The binder covered a largely helical face of a tetratricopeptide repeat protein from Nostoc, where exposed aromatic and aliphatic side chains lay among polar and charged ones. It was a nanobody (VHH), numbered here sequentially along its chain. Nothing was made or tested in the lab: all structures and binding effects are predictions.

Target sequence: MAIRLTDTPKVPTLTAEDFFNQGLDKQKKGDLQGAITAYTEAIRLNPNFAPAYYNRGVVRTELGDKKGAITDLQQAADIFKQQGKIEDYQKALEIINQLQK

Starting nanobody: EVQLVESGGGLVQTGGSLRLSCTASGSISSFLNMGWYRQVPGTQYELVAGIVLASYKTYEDSVKGRFTISRDNAKNTLYLQMNSLKPEDTGMYYCAGLDLRLFKTSWGQGTQVTVSS

At the start, the binder's CDR2 lay against target F20, Y54, F80 and D88, while CDR1 and CDR3 met around target I95. Framework residues touched target K28 and K29. Each candidate was compared with the parent sequence, meaning the best design up to that point.

## Candidate 1: T58N

T58N, in CDR2, gave a poorer predicted binder. The threonine had hydrogen-bonded to target E17 and N21, whereas the variant could not be placed reliably. Asparagine can also form hydrogen bonds, but its different reach and lack of a methyl group may have suited the site less well.

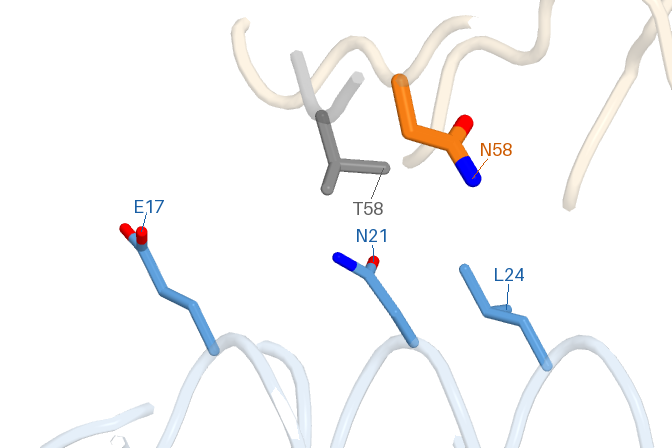
Binder T58N near target E17, N21 and L24, with the old side chain gray, the new one orange and target residues blue. Each close-up shows one of several predicted models, with close polar atoms joined by dashes; only those that persist from model to model count as bonds in the text.

## Candidate 2: L53R + T105E

The calculation disfavored L53R in CDR2 combined with T105E in CDR3. Binder L53 had rested against target Y54, F80 and D88, and T105 against target K28. Both new charges looked complementary on paper, yet no dependable pose emerged. Arginine may have been too long for its partly aromatic site, though either substitution could have been responsible.

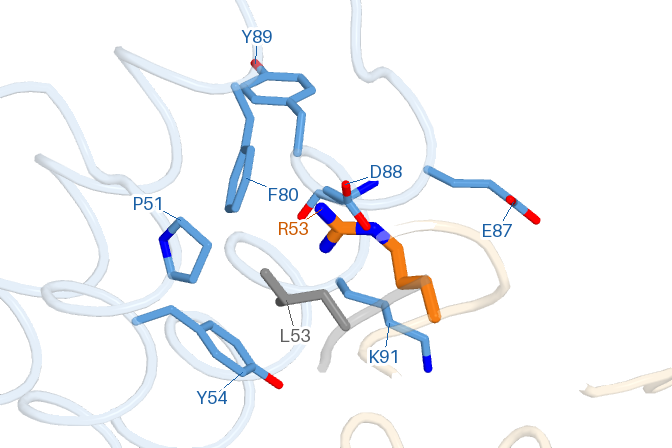
L53R overlaid on the parent's pose, near target Y54, F80 and D88.

## Candidate 3: F31A + V52I + L53A

F31A in CDR1, with V52I + L53A in CDR2, produced a large predicted gain and became the parent sequence. Binder I52 kept target F20 and Y54, gave up L24, and reached P51 and N55. A53 retained the leucine's partners, while binder A54 and S55 engaged target D88 more fully. Position 31 only grazed target K91 either way. A smaller residue at 53 may have let CDR2 settle closer, although no substitution was isolated here.

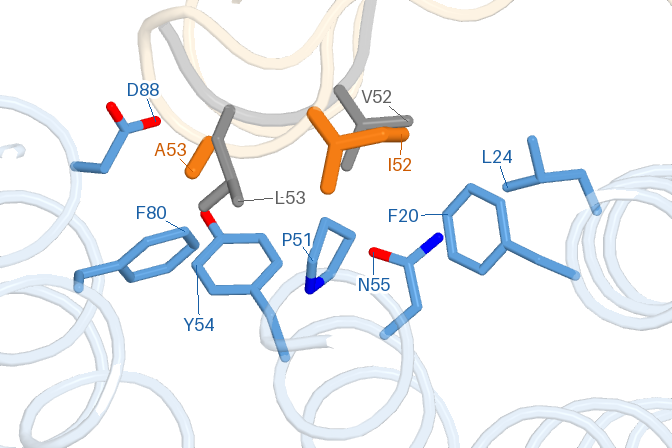
V52I + L53A among target F20, P51, Y54, F80 and D88.

## Candidate 4: L32F + A54L

With L32F in CDR1 and A54L in CDR2, the modelled interaction got much weaker. Binder L32 had leaned on target K91 and I95, and A54 had sat against target E87 and D88, bonding to the latter through the backbone. The variant had no trustworthy placement, perhaps because one or both larger side chains crowded the interface.

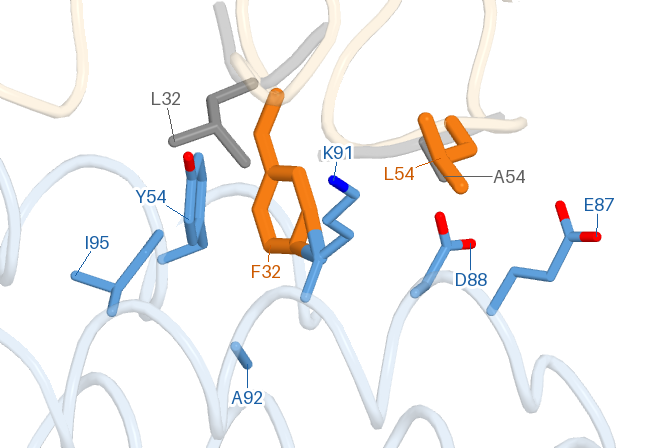
L32F + A54L near target E87, D88, K91 and I95.

## Candidate 5: L32P + S55R + Y56I

L32P in CDR1 plus S55R + Y56I in CDR2 ranked far lower, and its pose was uncertain. The substitutions removed the leucine touching target K91 and I95, the hydroxyl bonded to target D88, and the ring against target F49 and P51. Proline also restricts the backbone, so there were several plausible causes.

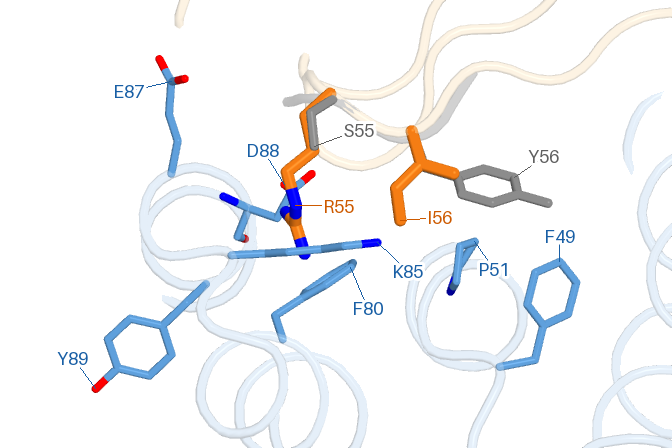
S55R + Y56I overlaid on the parent's pose, near target F49, P51 and D88.

## Candidate 6: A53F + A54V + S55R

A large predicted loss followed A53F + A54V + S55R, all in CDR2. These small binder residues had clustered around target D88, with A53 also touching target Y54 and F80. Enlarging them together left no credible pose. Any attraction between arginine and aspartate apparently failed to compensate for the bulk.

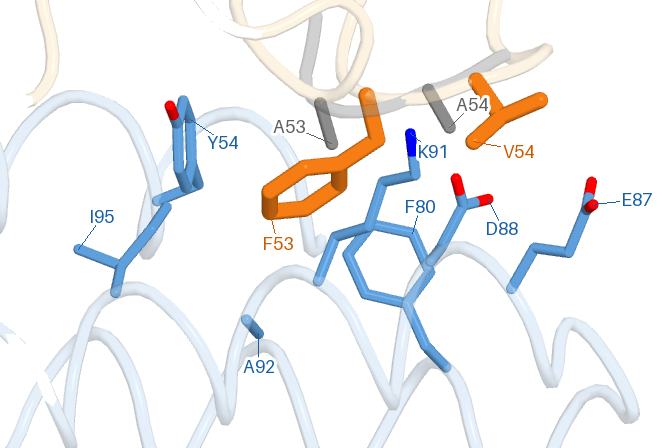
A53F + A54V near target Y54, F80, E87 and D88.

## Candidate 7: L32V + T58V

L32V in CDR1 and T58V in CDR2 made a better predicted binder, and both were carried forward. Binder V32 kept target K91 and I95, and S29 regained an earlier backbone hydrogen bond to K91. Binder V58 traded polar contacts with target E17 and N21 for packing against L24. Valine preserves threonine's branched shape, as asparagine did not, so shape may have mattered more than hydrogen bonding at 58.

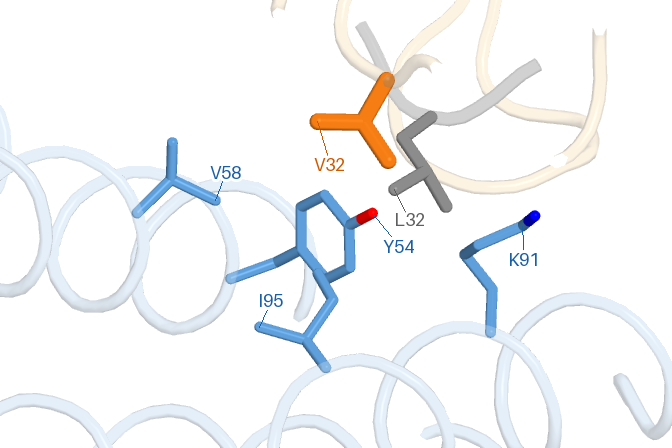
L32V beside target Y54, V58, K91 and I95.

## Candidate 8: V32L + Y56V + F103G

V32L + Y56V + F103G, spanning all three CDRs, was strongly disfavored by the calculation. Binder Y56 had covered target F20, F49 and P51 and hydrogen-bonded to E17, while F103 had touched target T61 and L99. No reliable complex was found. Losing the aromatic rings seemed a likelier cause than restoring leucine at 32, which earlier parents had accommodated.

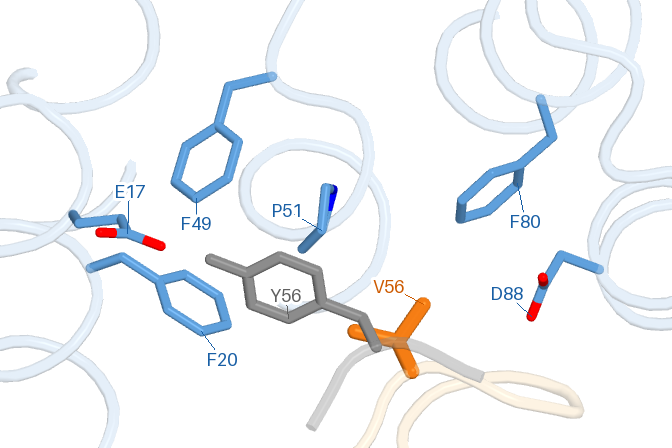
Y56V near target E17, F20, F49 and P51.

## Candidate 9: I52M + Y56F + L98I

I52M + Y56F in CDR2, with L98I in CDR3, gave a much poorer predicted binder that lacked a dependable pose. Methionine replaced a branched side chain seated against target F20, P51, Y54 and N55 with a flexible one. Phenylalanine lacked the hydroxyl available to target E17, and binder L98 had only brushed target V58 and E62. Which conservative change mattered remained unclear.

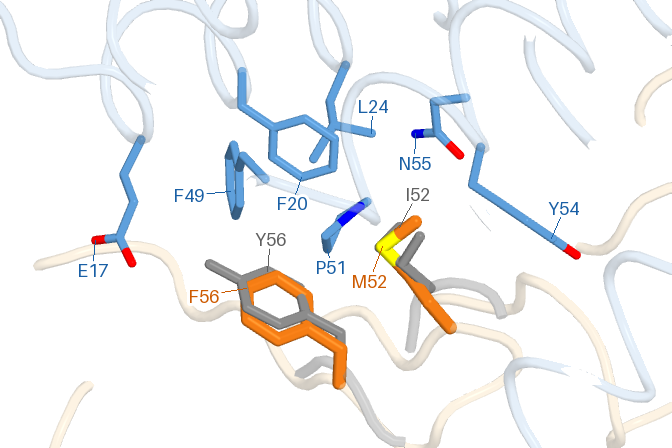
I52M + Y56F overlaid on the parent's pose, near target E17, F20, P51 and Y54.

## Candidate 10: A31F

Reverting CDR1 with A31F left the ranking about level, and the parent sequence stayed. The alanine had no consistent partner, and phenylalanine merely skimmed target K91. This suggested that the gain in candidate 3 had come mainly from its CDR2 substitutions.

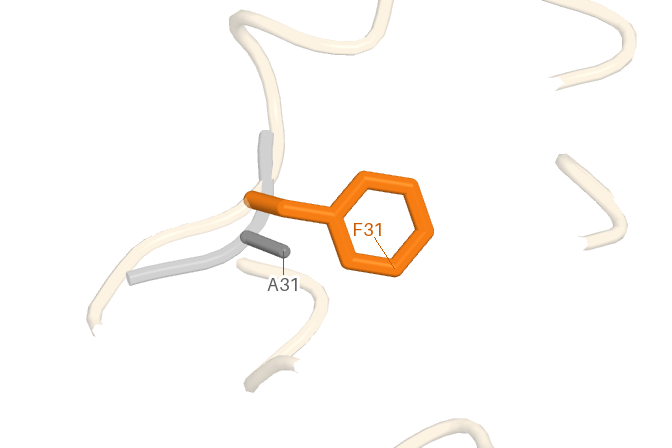
Binder A31F, with no target residue close enough to draw.

## Candidate 11: V32I + S55T + L100I

The modelled interaction got stronger with V32I + S55T + L100I, one in each CDR, and this became the parent sequence. Binder T55 preserved the hydrogen bonds to target D88 and added packing against it, plausibly through its extra methyl group. I32 still touched target K91 and I95, and I100 still touched I95, though binder S29 lost its bond to K91. The gain could not be assigned to one substitution.

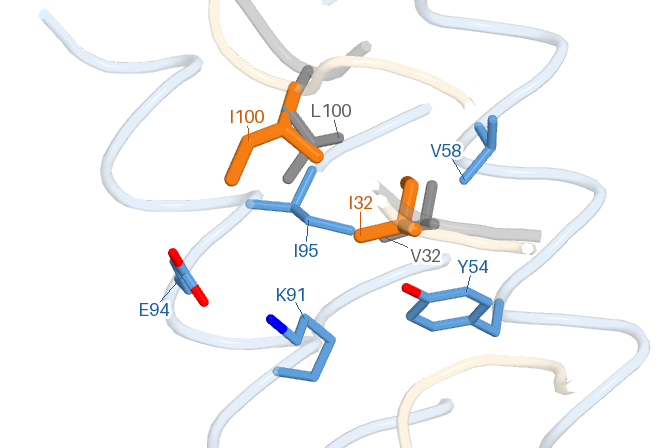
V32I + L100I near target K91, E94 and I95.

## Candidate 12: I28L + S29D + A31F

I28L + S29D + A31F in CDR1 made no clear predicted difference and was not kept. None of the old residues had held a lasting contact. Binder D29 formed a backbone hydrogen bond to target K91, F31 grazed the same lysine, and L28 stayed unengaged. The added bond evidently brought little net benefit in this combination.

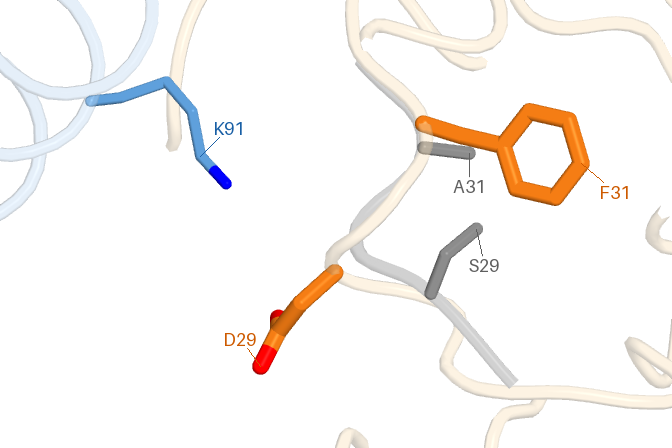
S29D + A31F near target K91, with the parent overlaid on the new pose.

## Candidate 13: S30A + I100M + F103S

S30A in CDR1 and I100M + F103S in CDR3 brought a large predicted loss. Binder S103 kept target T61 but lost Q98 and L99, while M100 touched T61 as well as I95, and A30 brushed Q98. The pose shifted, and binder N33 swapped its hydrogen bond from target N55 to E62. Removing the phenylalanine may have freed the binder to slide.

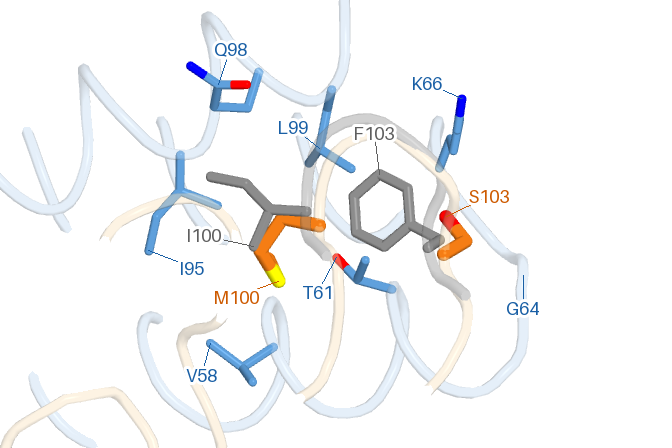
I100M + F103S near target T61, I95, Q98 and L99, with the parent overlaid on the new pose.

## Candidate 14: S29D + A31F + D99I

S29D + A31F in CDR1, with D99I in CDR3, ranked higher and was carried forward. Binder D29 and F31 both made backbone hydrogen bonds to target K91. I32 exchanged K91 for packing and a backbone bond with target Y54, and I100 reached target Q98. Comparison with candidate 12 pointed toward D99I, although that candidate also carried I28L. Position 99 had no regular target contact before or after, so any effect was probably indirect.

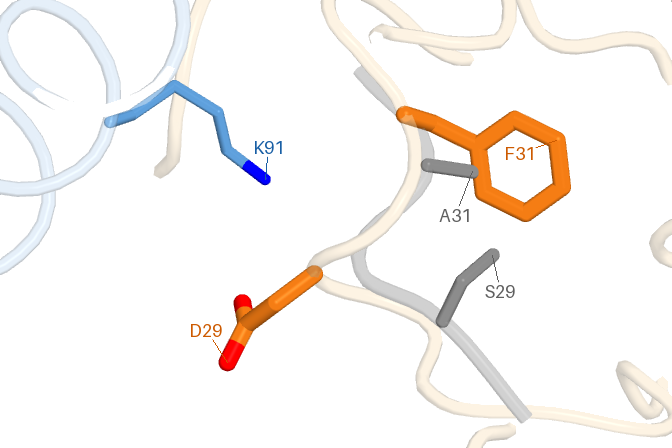
S29D + A31F beside target K91, with the parent overlaid on the new pose.

## Candidate 15: I52F + A53F + Y56R

The calculation heavily disfavored I52F + A53F + Y56R in CDR2 and gave no convincing pose. Binder I52 and A53 had fitted against target F20, Y54 and F80, where extra rings may have lacked room. Arginine also put a charge where tyrosine had covered nonpolar target F20, F49 and P51.

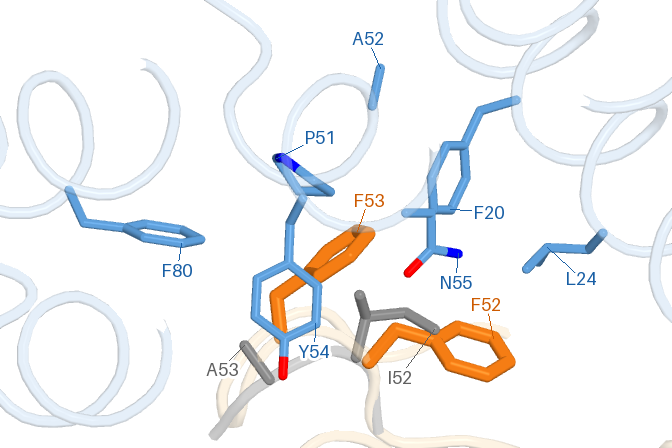
I52F + A53F overlaid on the parent's pose, near target F20, Y54 and F80.

## Candidate 16: N33K + T55R + Y56V

N33K in CDR1 with T55R + Y56V in CDR2 was a far poorer predicted binder, without a reliable placement. Long cationic side chains replaced the short polar ones bonded to target N55 and D88, and valine offered less surface to target F20, F49 and P51. Any of these could have contributed.

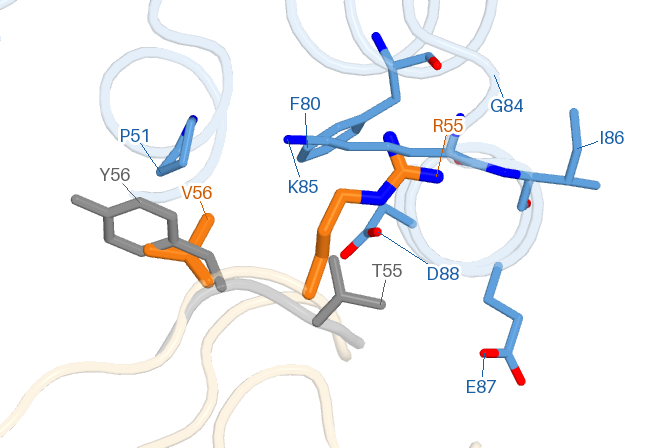
T55R + Y56V near target P51, F80 and D88.

## Candidate 17: L102T

L102T in CDR3 yielded a predicted gain and was kept. Neither side chain held a persistent target contact. Neighboring binder R101 gained a backbone hydrogen bond to target Q98, while framework N73 lost a bond to target E87. Threonine may have adjusted the loop, but the contacts did not fully explain the result.

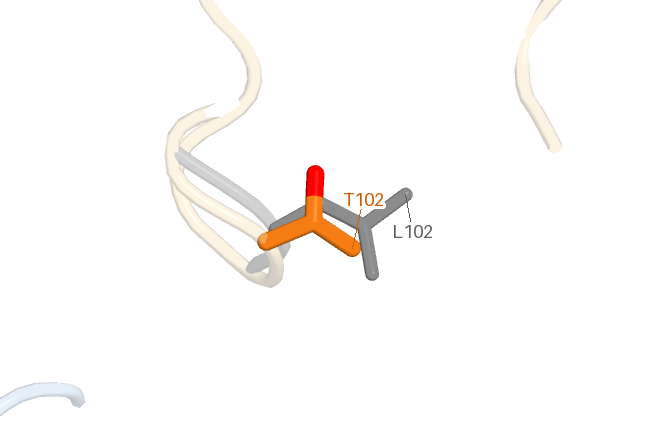
Binder L102T, with no target residue near enough to show.

## The resulting design

Candidate 17 was the best overall, a far better predicted binder than the start, with a confidently modelled interface. It carried S29D + L32I + V52I + L53A + S55T + T58V + D99I + L100I + L102T.

Final sequence: EVQLVESGGGLVQTGGSLRLSCTASGSIDSFINMGWYRQVPGTQYELVAGIIAATYKVYEDSVKGRFTISRDNAKNTLYLQMNSLKPEDTGMYYCAGLIIRTFKTSWGQGTQVTVSS

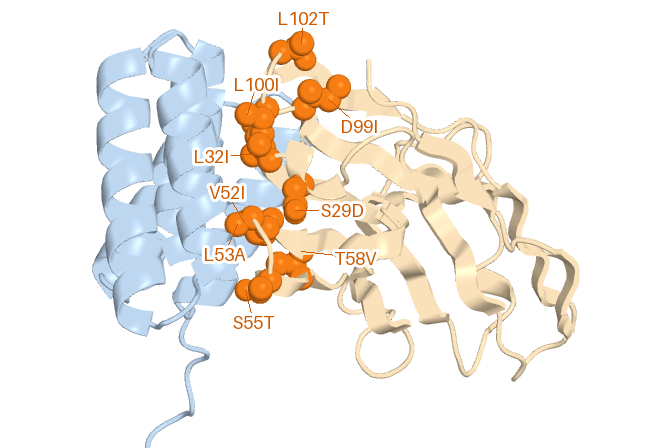
The whole final complex, with the target pale blue, the binder pale orange and side chains that differ from the start as orange spheres.

## What the predictions favored

In CDR2, the predictions favored isoleucine at 52 against target F20, P51 and Y54, alanines at 53 and 54, and a small hydroxyl residue at 55 for target D88. Tyrosine at 56 covered target F20, F49 and P51, and valine at 58 met F20 and L24.

Elsewhere, they favored binder I32, I100 and F103 around target I95, N33 bonded to target N55, and backbone bonds to target K91 and Q98. Binder positions 99 and 102 were worth varying despite lacking direct contacts.

Candidates with bulky replacements at binder 52 to 54, arginine at 53 or 55, or any replacement of Y56 or F103 all ranked lower, though each carried several substitutions. Overall, the calculation preferred compact, closely fitting side chains and retained aromatic contacts over long charged residues placed near opposite charges.